# A minibinder against a TOBE domain-containing protein

The target was a TOBE domain-containing protein from *Nocardioides* sp.

Target sequence: GDRVAVMSAGELQQVATPLELYRRPANLFVAGFIGSPQMNLIEAKPVGGQATIGDYQVPADATALGRASGTVTVGVRPEAWRLAGPAEGGLPVRVTVVEELGSDSYVYGTCDVEGTPSTIIVRVSAKDQVGKGETIHVTTDASEVHVFDTTSGLRLSE

Starting binder sequence: RPVIVRFELLGESVEVTSEDVRKVADEFPEFGNDFKVAEKKNVAGRRVIAYIWFDDDDNLRASAQYRDKNGEPREVEIDVPLSASVVTVRLPN

The two are predicted to dock like this:
């Protein structure tokens, strides 16, 4: 496969195959660059070896969180979220738009980041029957969570 | 001499330059021509990805990928004359 060199304002951000750029973006700019829909990039606070968004504890690599200079930005691709079960908890998402794609749908919504809404995109099965105006809860696994230093923009996770 | 390729949609644009291709080639000579330089920009409310690269025959090429007004994926690809300073490509709405 052909390599892609991602540039921003004359500065090389990362050069790799599209698959490598997708799986291990080197910084926030590349993370937002590759993938359609784009990766969810949500600010979180590293508290007690965990990253938090409101009341939700993001399952993220504690070593990566420990390398942060301050706040982190967690990255989760739309397909890496799953609907949380009734007792599981999760990140509340207020649904604003549902884009039907056949067997799958993209849910566009907002989550609360300390009183400020942040956009979030979640891929669900059409069988999940998610509707506009609903609040759903989503969760993910640590292996699906990318961690970036919010200030430097650099990738902290392996 | 650098060439700038400007992909224009509804009066707004994203640009790529052969200068960036040369910068990457200088930093990674082991790649030869086996890479494309990419820029992405919101252009007239749409995400447009522009590429510029030298092909296997050392011809300068550029392309843009976006969605048209109906939401259908579109791609425009051109050969870029090395004699030009700026090439402007109007993307179909």
């Amino acid at each position: 496969g052909d390599r892609v060199a991602v540039m921003s304002a004359g500065e090389l951000q990362q050069v790799a195959t599209p698959l490598e750029l997708y799986r291990r973006p080197a910084n926030l700019f590349v993370a937002g660059f590759i993938g359609s829909p784009q990766m969810n990039l949500i600010e979180a606070k590293p508290v007690g070896g965990q990253a938090t968004i409101g009341d939700y504890q993001v399952p993220a690599d504690a070593t990566a969180l420990g390398r942060a200079s301050g706040t982190v930005t967690v990255g989760v691709r739309p397909e890496a979220w799953r609907l949380a079960g009734p007792a599981e908890g999760g990140l509340p998402v207020r649904v604003t738009v549902v884009e039907e794609l056949g067997s799958d749908s993209y849910v566009y919504g907002t989550c609360d980041v300390e009183g400020t809404p942040s956009t979030i995109i979640v891929r669900v099965s059409a069988k999940d029957q998610v509707g506009k105006g609903e609040t759903i809860h989503v969760t993910t696994d640590a292996s699906e969570v990318h961690v970036f230093d919010t200030t430097s923009g650099l990738r902290l996770s392996e | 001499r650098p060439v700038i390729v400007r992909f224009e949609l509804l009066g707004e644009s994203v640009e790529v330059t052969s200068e960036d291709v040369r910068k990457v080639a200088d930093e990674f000579p082991e790649f030869g021509n086996d890479f494309k330089v990419a820029e992405k920009k919101n252009v007239a409310g749409r995400r447009v990805i522009a590429y510029i690269w030298f092909d296997d025959d050392d011809n300068l090429r550029a392309s843009a990928q976006y969605r048209d007004k109906n939401g259908e994926p579109r791609e425009v690809e051109i050969d870029v004359p090395l004699s030009a300073s700026v090439v402007t490509v109007r993307l179909p709405n």

All structures and binding changes described here were predicted by computation, and none was confirmed by measurement.

## The binder's contact loop and its neighbours

In round 1, with the binder changes Phe35 to Tyr, Glu39 to Asn and Arg47 to Tyr, predicted affinity stayed about level. Tyr35 rested on target Arg3 as Phe had. Asn39 left target Met7, and Tyr47 gave up hydrogen bonds to the target's Gly32 backbone and Gln38, so those contacts seemed dispensable here. The starting design remained the reference, the best so far and the base for the next changes.

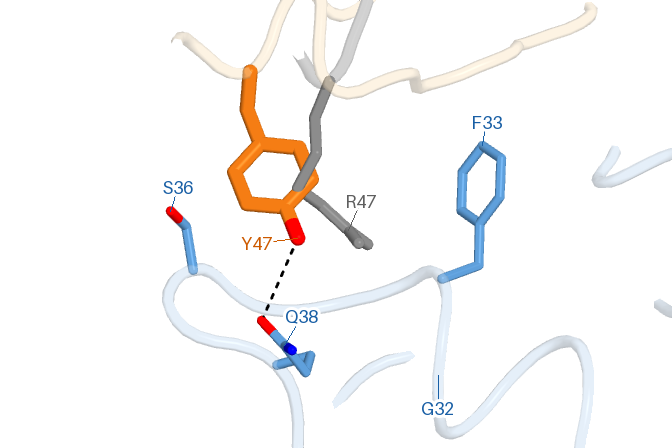
Binder Arg47 to Tyr near target Gly32, Phe33, Ser36 and Gln38, with the old side chain gray, the new one orange and target residues blue. The close-ups each come from a single predicted structure, whose polar contacts are dashed; the description keeps to bonds found in a majority of the models.

For round 2's Phe31 to Trp variant, expected binding was weaker than the reference's. Both rings lay against target Arg3 and Val15, but binder Asp34 lost a hydrogen bond to Arg3. The larger ring may have unsettled the loop holding both binder residues.

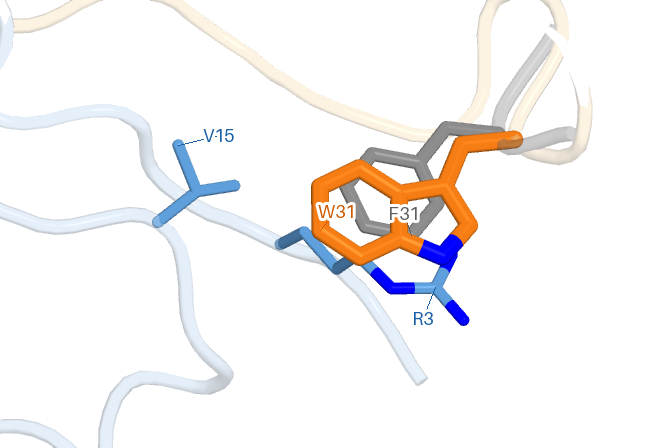
Binder Phe31 to Trp beside target Arg3 and Val15.

Round 3 combined Glu27 to Lys, Phe35 to Val and Tyr51 to Leu, and the modelled interaction was essentially unaffected. Lys27, on the first helix, only brushed target Leu12. Val35 met target Ala5 as well as Arg3, while Leu51 lost a faint contact with target Val4. Binder Asp34's salt bridge to Arg3 disappeared, suggesting it was not essential.

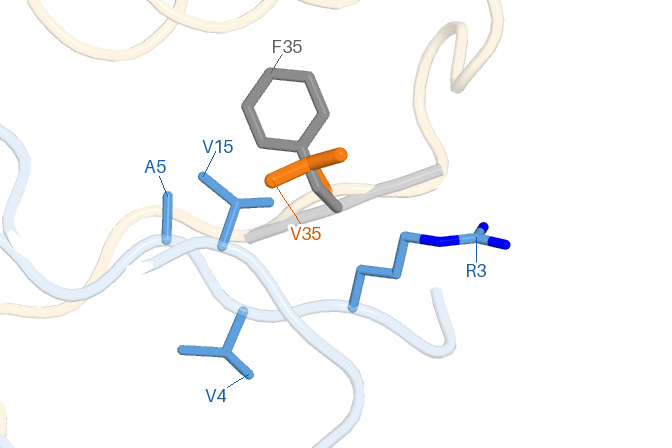
Binder Phe35 to Val with target Arg3, Val4, Ala5 and Val15.

With Lys23 to His, Phe31 to Asp and Phe35 to Tyr in round 4, the binder's predicted hold loosened sharply. Asp31 traded packing on target Arg3 and Val15 for a salt bridge to Arg3, while binder Asp34 lost its own. Tyr35 kept its contact, and His23 lost only a glancing one. Charge was probably a poor substitute for the nonpolar ring at 31, though that change was not isolated.

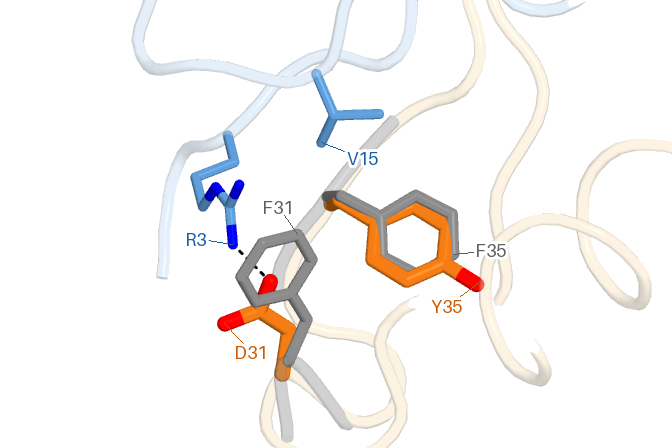
Binder Phe31 to Asp and Phe35 to Tyr near target Arg3 and Val15.

Under Lys36 to Arg in round 5, computed affinity hardly moved. This residue, in the binder's third strand, paired its backbone with target Arg3 and Ala5, as neighbouring strands do in a β-sheet. Arg kept those bonds, which need no particular side chain.

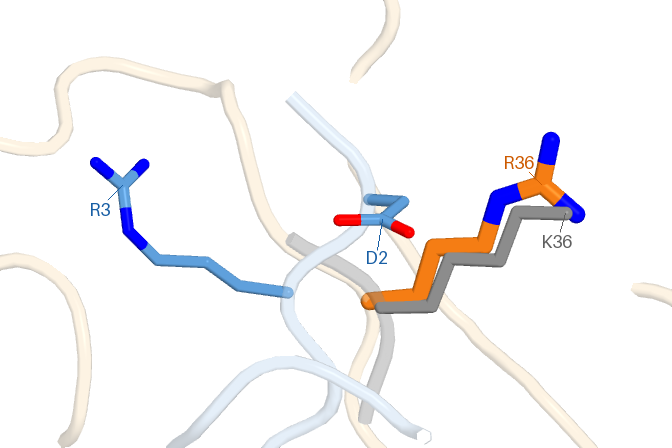
Binder Lys36 to Arg beside target Asp2 and Arg3.

Round 6's variant, with Glu27 to Leu, Phe31 to Leu and Glu39 to Asn, was expected to bind more weakly than the reference. Leu31 still met target Arg3 but no longer reached Val15, and Asn39 merely grazed target Met7 and Phe33. Leu27 remained peripheral. Reduced nonpolar coverage at 31 was a plausible cause.

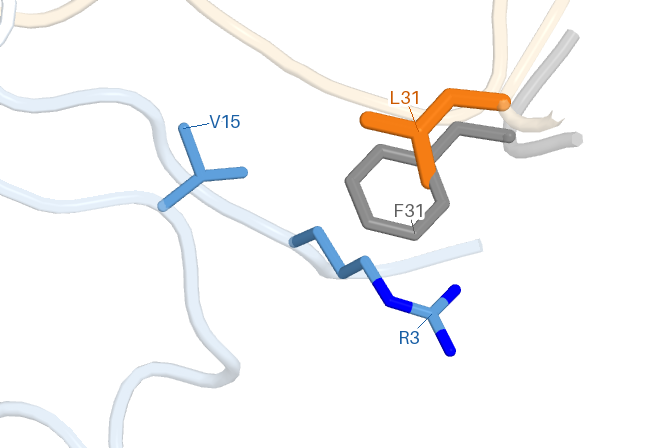
Binder Phe31 to Leu with target Arg3 and Val15.

Round 7 tested Glu27 to Leu alone and left the predicted interaction much the same. Leu, like Glu, only skimmed target Leu12, so its hydrophobicity apparently had little to act on. This pointed to positions 31 and 39 for the previous loss. The reference was still the starting design.

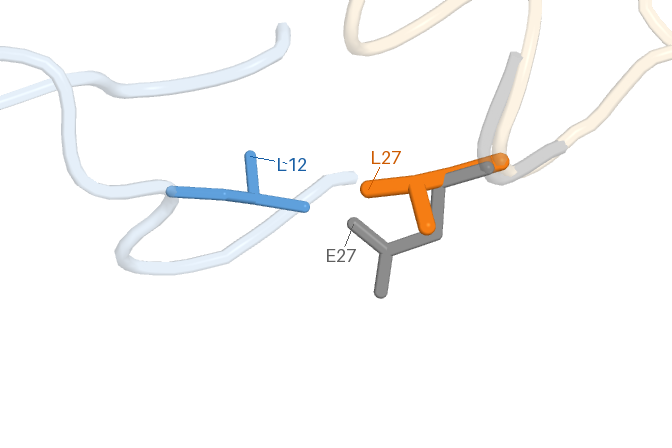
Binder Glu27 to Leu near target Leu12.

## The paired strand and its flanks

Given Val24 to Ser, Phe35 to Leu and Ala38 to Pro in round 8, the modelled hold loosened drastically. No reliable bound arrangement emerged, so the new contacts were unknown. In the reference, Val24 covered target Ala5, and Ala38 formed backbone bonds with target Ala5 and Met7. Proline lacks an amide hydrogen and may have broken that pairing, though polar Ser24 could also have contributed.

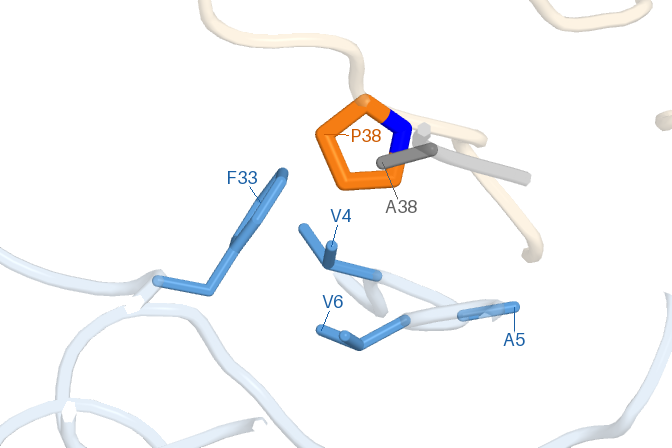
Binder Ala38 to Pro with target Val4, Ala5, Val6 and Phe33.

Under round 9's Lys23 to Met, Phe35 to Met and Glu39 to Pro, predicted affinity fell steeply. Again the binder could not be placed with confidence. Glu39 had lain against target Met7, right beside the paired backbone. Proline's restricted geometry could have distorted the strand, but the three changes were not separated.

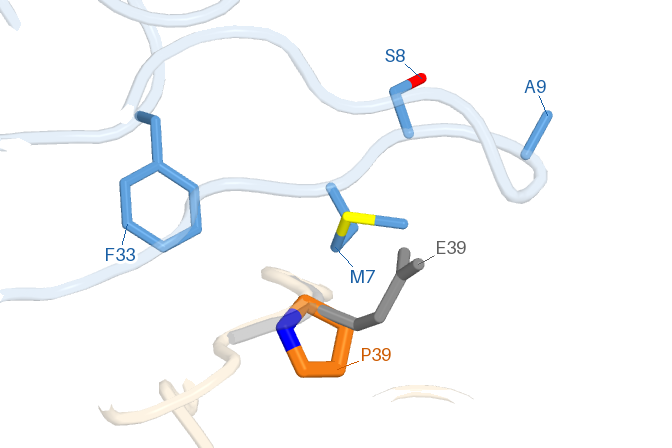
Binder Glu39 to Pro near target Met7, Ser8, Ala9 and Phe33.

For Glu27 to Tyr, Lys36 to Leu and Ala38 to Tyr in round 10, expected binding was far weaker than the reference's. Tyr27 settled on target Leu12, and Leu36 kept its backbone bonds. Tyr38 reached target Val4, Val6 and Ile34 in addition to Phe33, but lost the backbone bond to Met7. Its bulk may have pried the strands apart despite the extra packing.

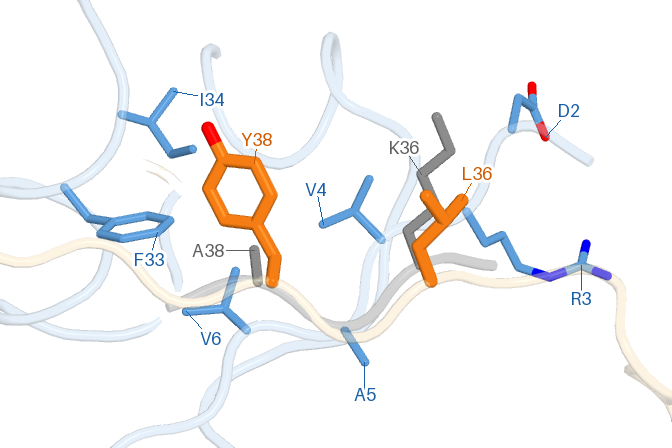
Binder Ala38 to Tyr and Lys36 to Leu with target Asp2 through Val6, Phe33 and Ile34.

With Lys23 to Glu, Phe31 to Gln and Glu39 to Lys in round 11, the computed interaction was strongly disfavoured. Gln31 hydrogen-bonded to target Arg3 but abandoned Val15. Lys39 kept only a light touch on target Met7 and Phe33, and Glu23 made no lasting contact. As in round 4, a polar bond at 31 seemed unable to replace the ring.

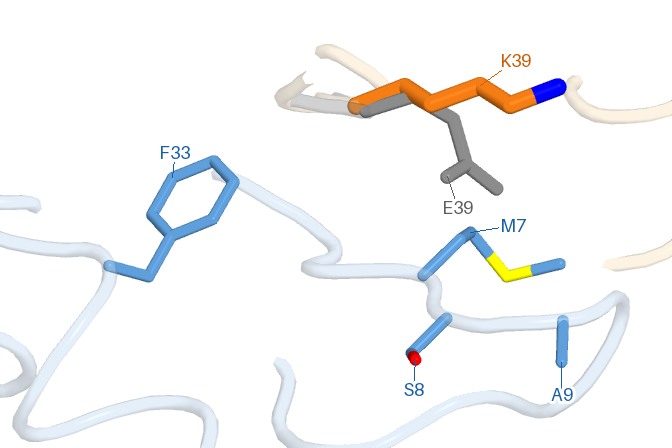
Binder Glu39 to Lys near target Met7, Ser8, Ala9 and Phe33.

Once Glu27 to Gly, Phe31 to Met and Glu39 to Arg were present in round 12, the predicted hold loosened. Met31 retained target Arg3 and Val15, Arg39 only grazed target Met7 and Phe33, and Gly27 lost touch with the target. A flexible Met may fit less well than a flat ring, and Gly can destabilise a helix. The starting design stayed the reference.

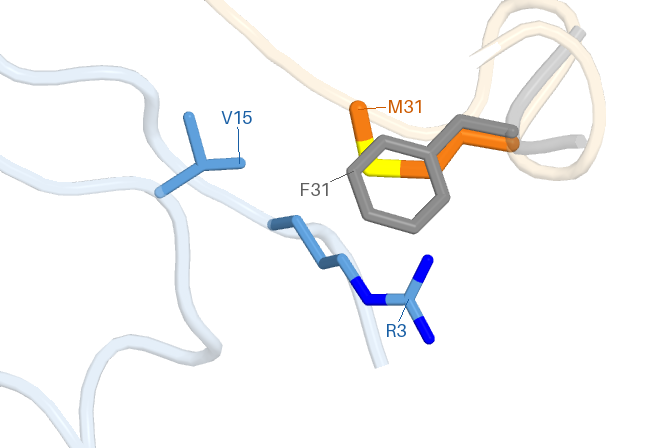
Binder Phe31 to Met beside target Arg3 and Val15.

## The binder's third and fourth strands

Under Arg47 to Gln in round 13, predicted affinity moved upward. Arg47, in the fourth strand, had hydrogen-bonded to the target's Gly32 backbone and Gln38, whereas Gln made no persistent contact. The contacts did not explain the gain. This variant became the reference.

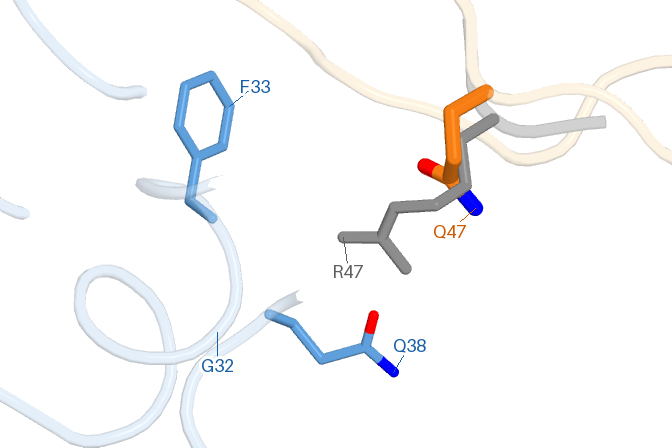
Binder Arg47 to Gln near target Gly32, Phe33 and Gln38.

Round 14 added Glu27 to Leu, Lys36 to Arg and Asn42 to Gln, and expected binding was on par with the reference's. Leu27 again brushed target Leu12, Arg36 preserved the backbone pairing, and position 42 stayed clear of the target. None was carried forward.

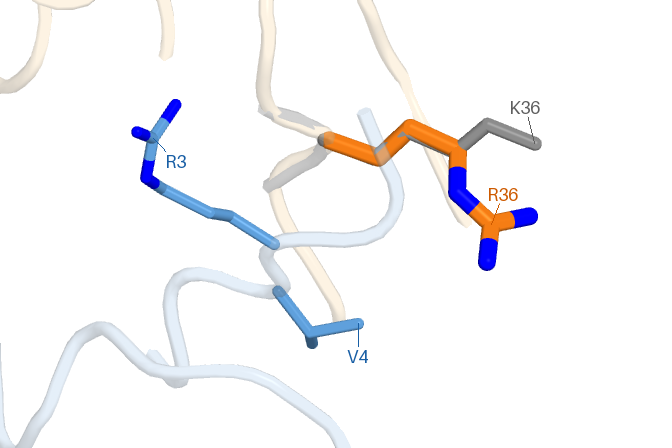
Binder Lys36 to Arg with target Arg3 and Val4.

With only Lys36 to Arg in round 15, the modelled interaction was largely unaffected. The backbone bonds to target Arg3 and Ala5 persisted, echoing round 5, and the reference kept Lys36.

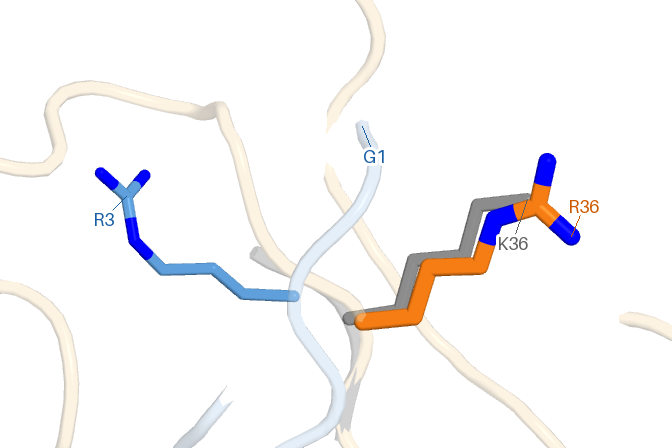
Binder Lys36 to Arg near target Gly1 and Arg3.

With Glu39 to Asn, Lys40 to Trp and Gln47 to Arg in round 16, the predicted hold tightened. Lys40 had packed against target Phe33 and bonded to its backbone. Trp40 spread over target Phe29, Gly32 and Phe33 and bonded to the Phe29 backbone, while Asn39 eased away from target Met7.

The restored Arg47 hydrogen-bonded to the backbones of target Gly32, Phe33 and Gly35 and lay against Gln38, and binder Tyr51 gained packing on Phe33. A broad indole ring plausibly suited this aromatic patch and may have helped seat Arg47, but no change was isolated. All three entered the new reference.

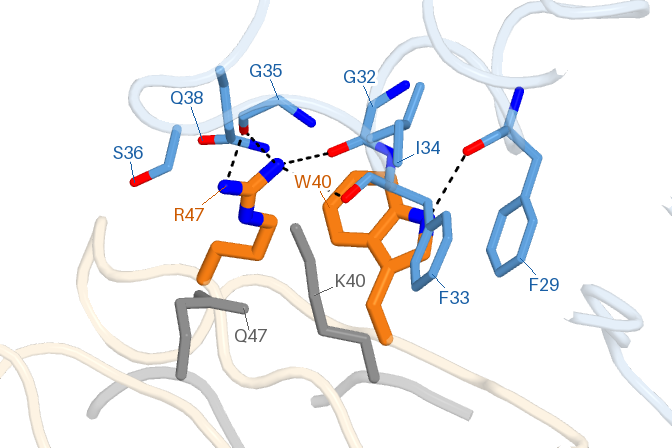
Binder Lys40 to Trp and Gln47 to Arg with target Phe29, Gly32 through Ser36, and Gln38.

Under Arg47 to Glu in round 17, computed affinity dropped a long way. Glu lost the backbone hydrogen bonds and only skirted target Gly32, Gly35 and Gln38. Since neutral Gln and Tyr had been tolerated alongside Lys40, the cause may have been negative charge facing backbone carbonyl oxygens, or a greater reliance on Arg once Trp40 was present. The reference was retained.

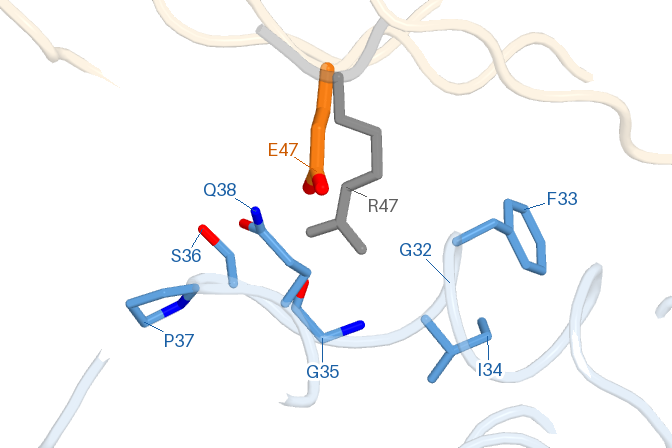
Binder Arg47 to Glu near target Gly32 through Gln38.

## The interface as a whole

The best design came from round 16 and differed from the start only by Glu39 to Asn and Lys40 to Trp. It was predicted to bind far better than the start, with a confidently modelled interface.

Final binder sequence: RPVIVRFELLGESVEVTSEDVRKVADEFPEFGNDFKVANWKNVAGRRVIAYIWFDDDDNLRASAQYRDKNGEPREVEIDVPLSASVVTVRLPN

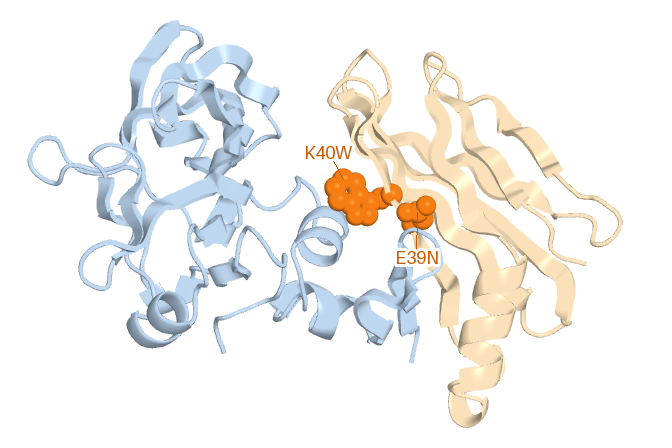
The final complex, with the target pale blue, the binder pale orange and side chains differing from the start as orange spheres.

The predictions favoured an intact strand, with binder positions 36 and 38 pairing with the backbones of target Arg3, Ala5 and Met7. Position 36 accepted Lys or Arg, while 38 appeared to need a small residue such as Ala. Variants with Pro at 38 or 39, or Tyr at 38, fared very poorly, although each carried other changes.

Alongside that strand, they favoured Phe31 against target Arg3 and Val15. Every variant replacing it was predicted to bind more weakly, most severely those with Asp or Gln. Binder Val24, Phe28 and Val37 supplied further nonpolar packing on target Ala5, Leu12 and Met7. Position 35 tolerated Tyr or Val, and the changes tried at 27 and 42 brought no evident benefit.

Around target Phe29, Gly32 and Phe33, the predictions favoured aromatic Trp40 together with Asn39 and the hydrogen-bond donor Arg47, with binder Ile49 and Tyr51 also packing on Phe33. Neutral Gln47 was preferred to Arg in the starting design, while with Trp40 in place, acidic Glu47 was a side chain to avoid.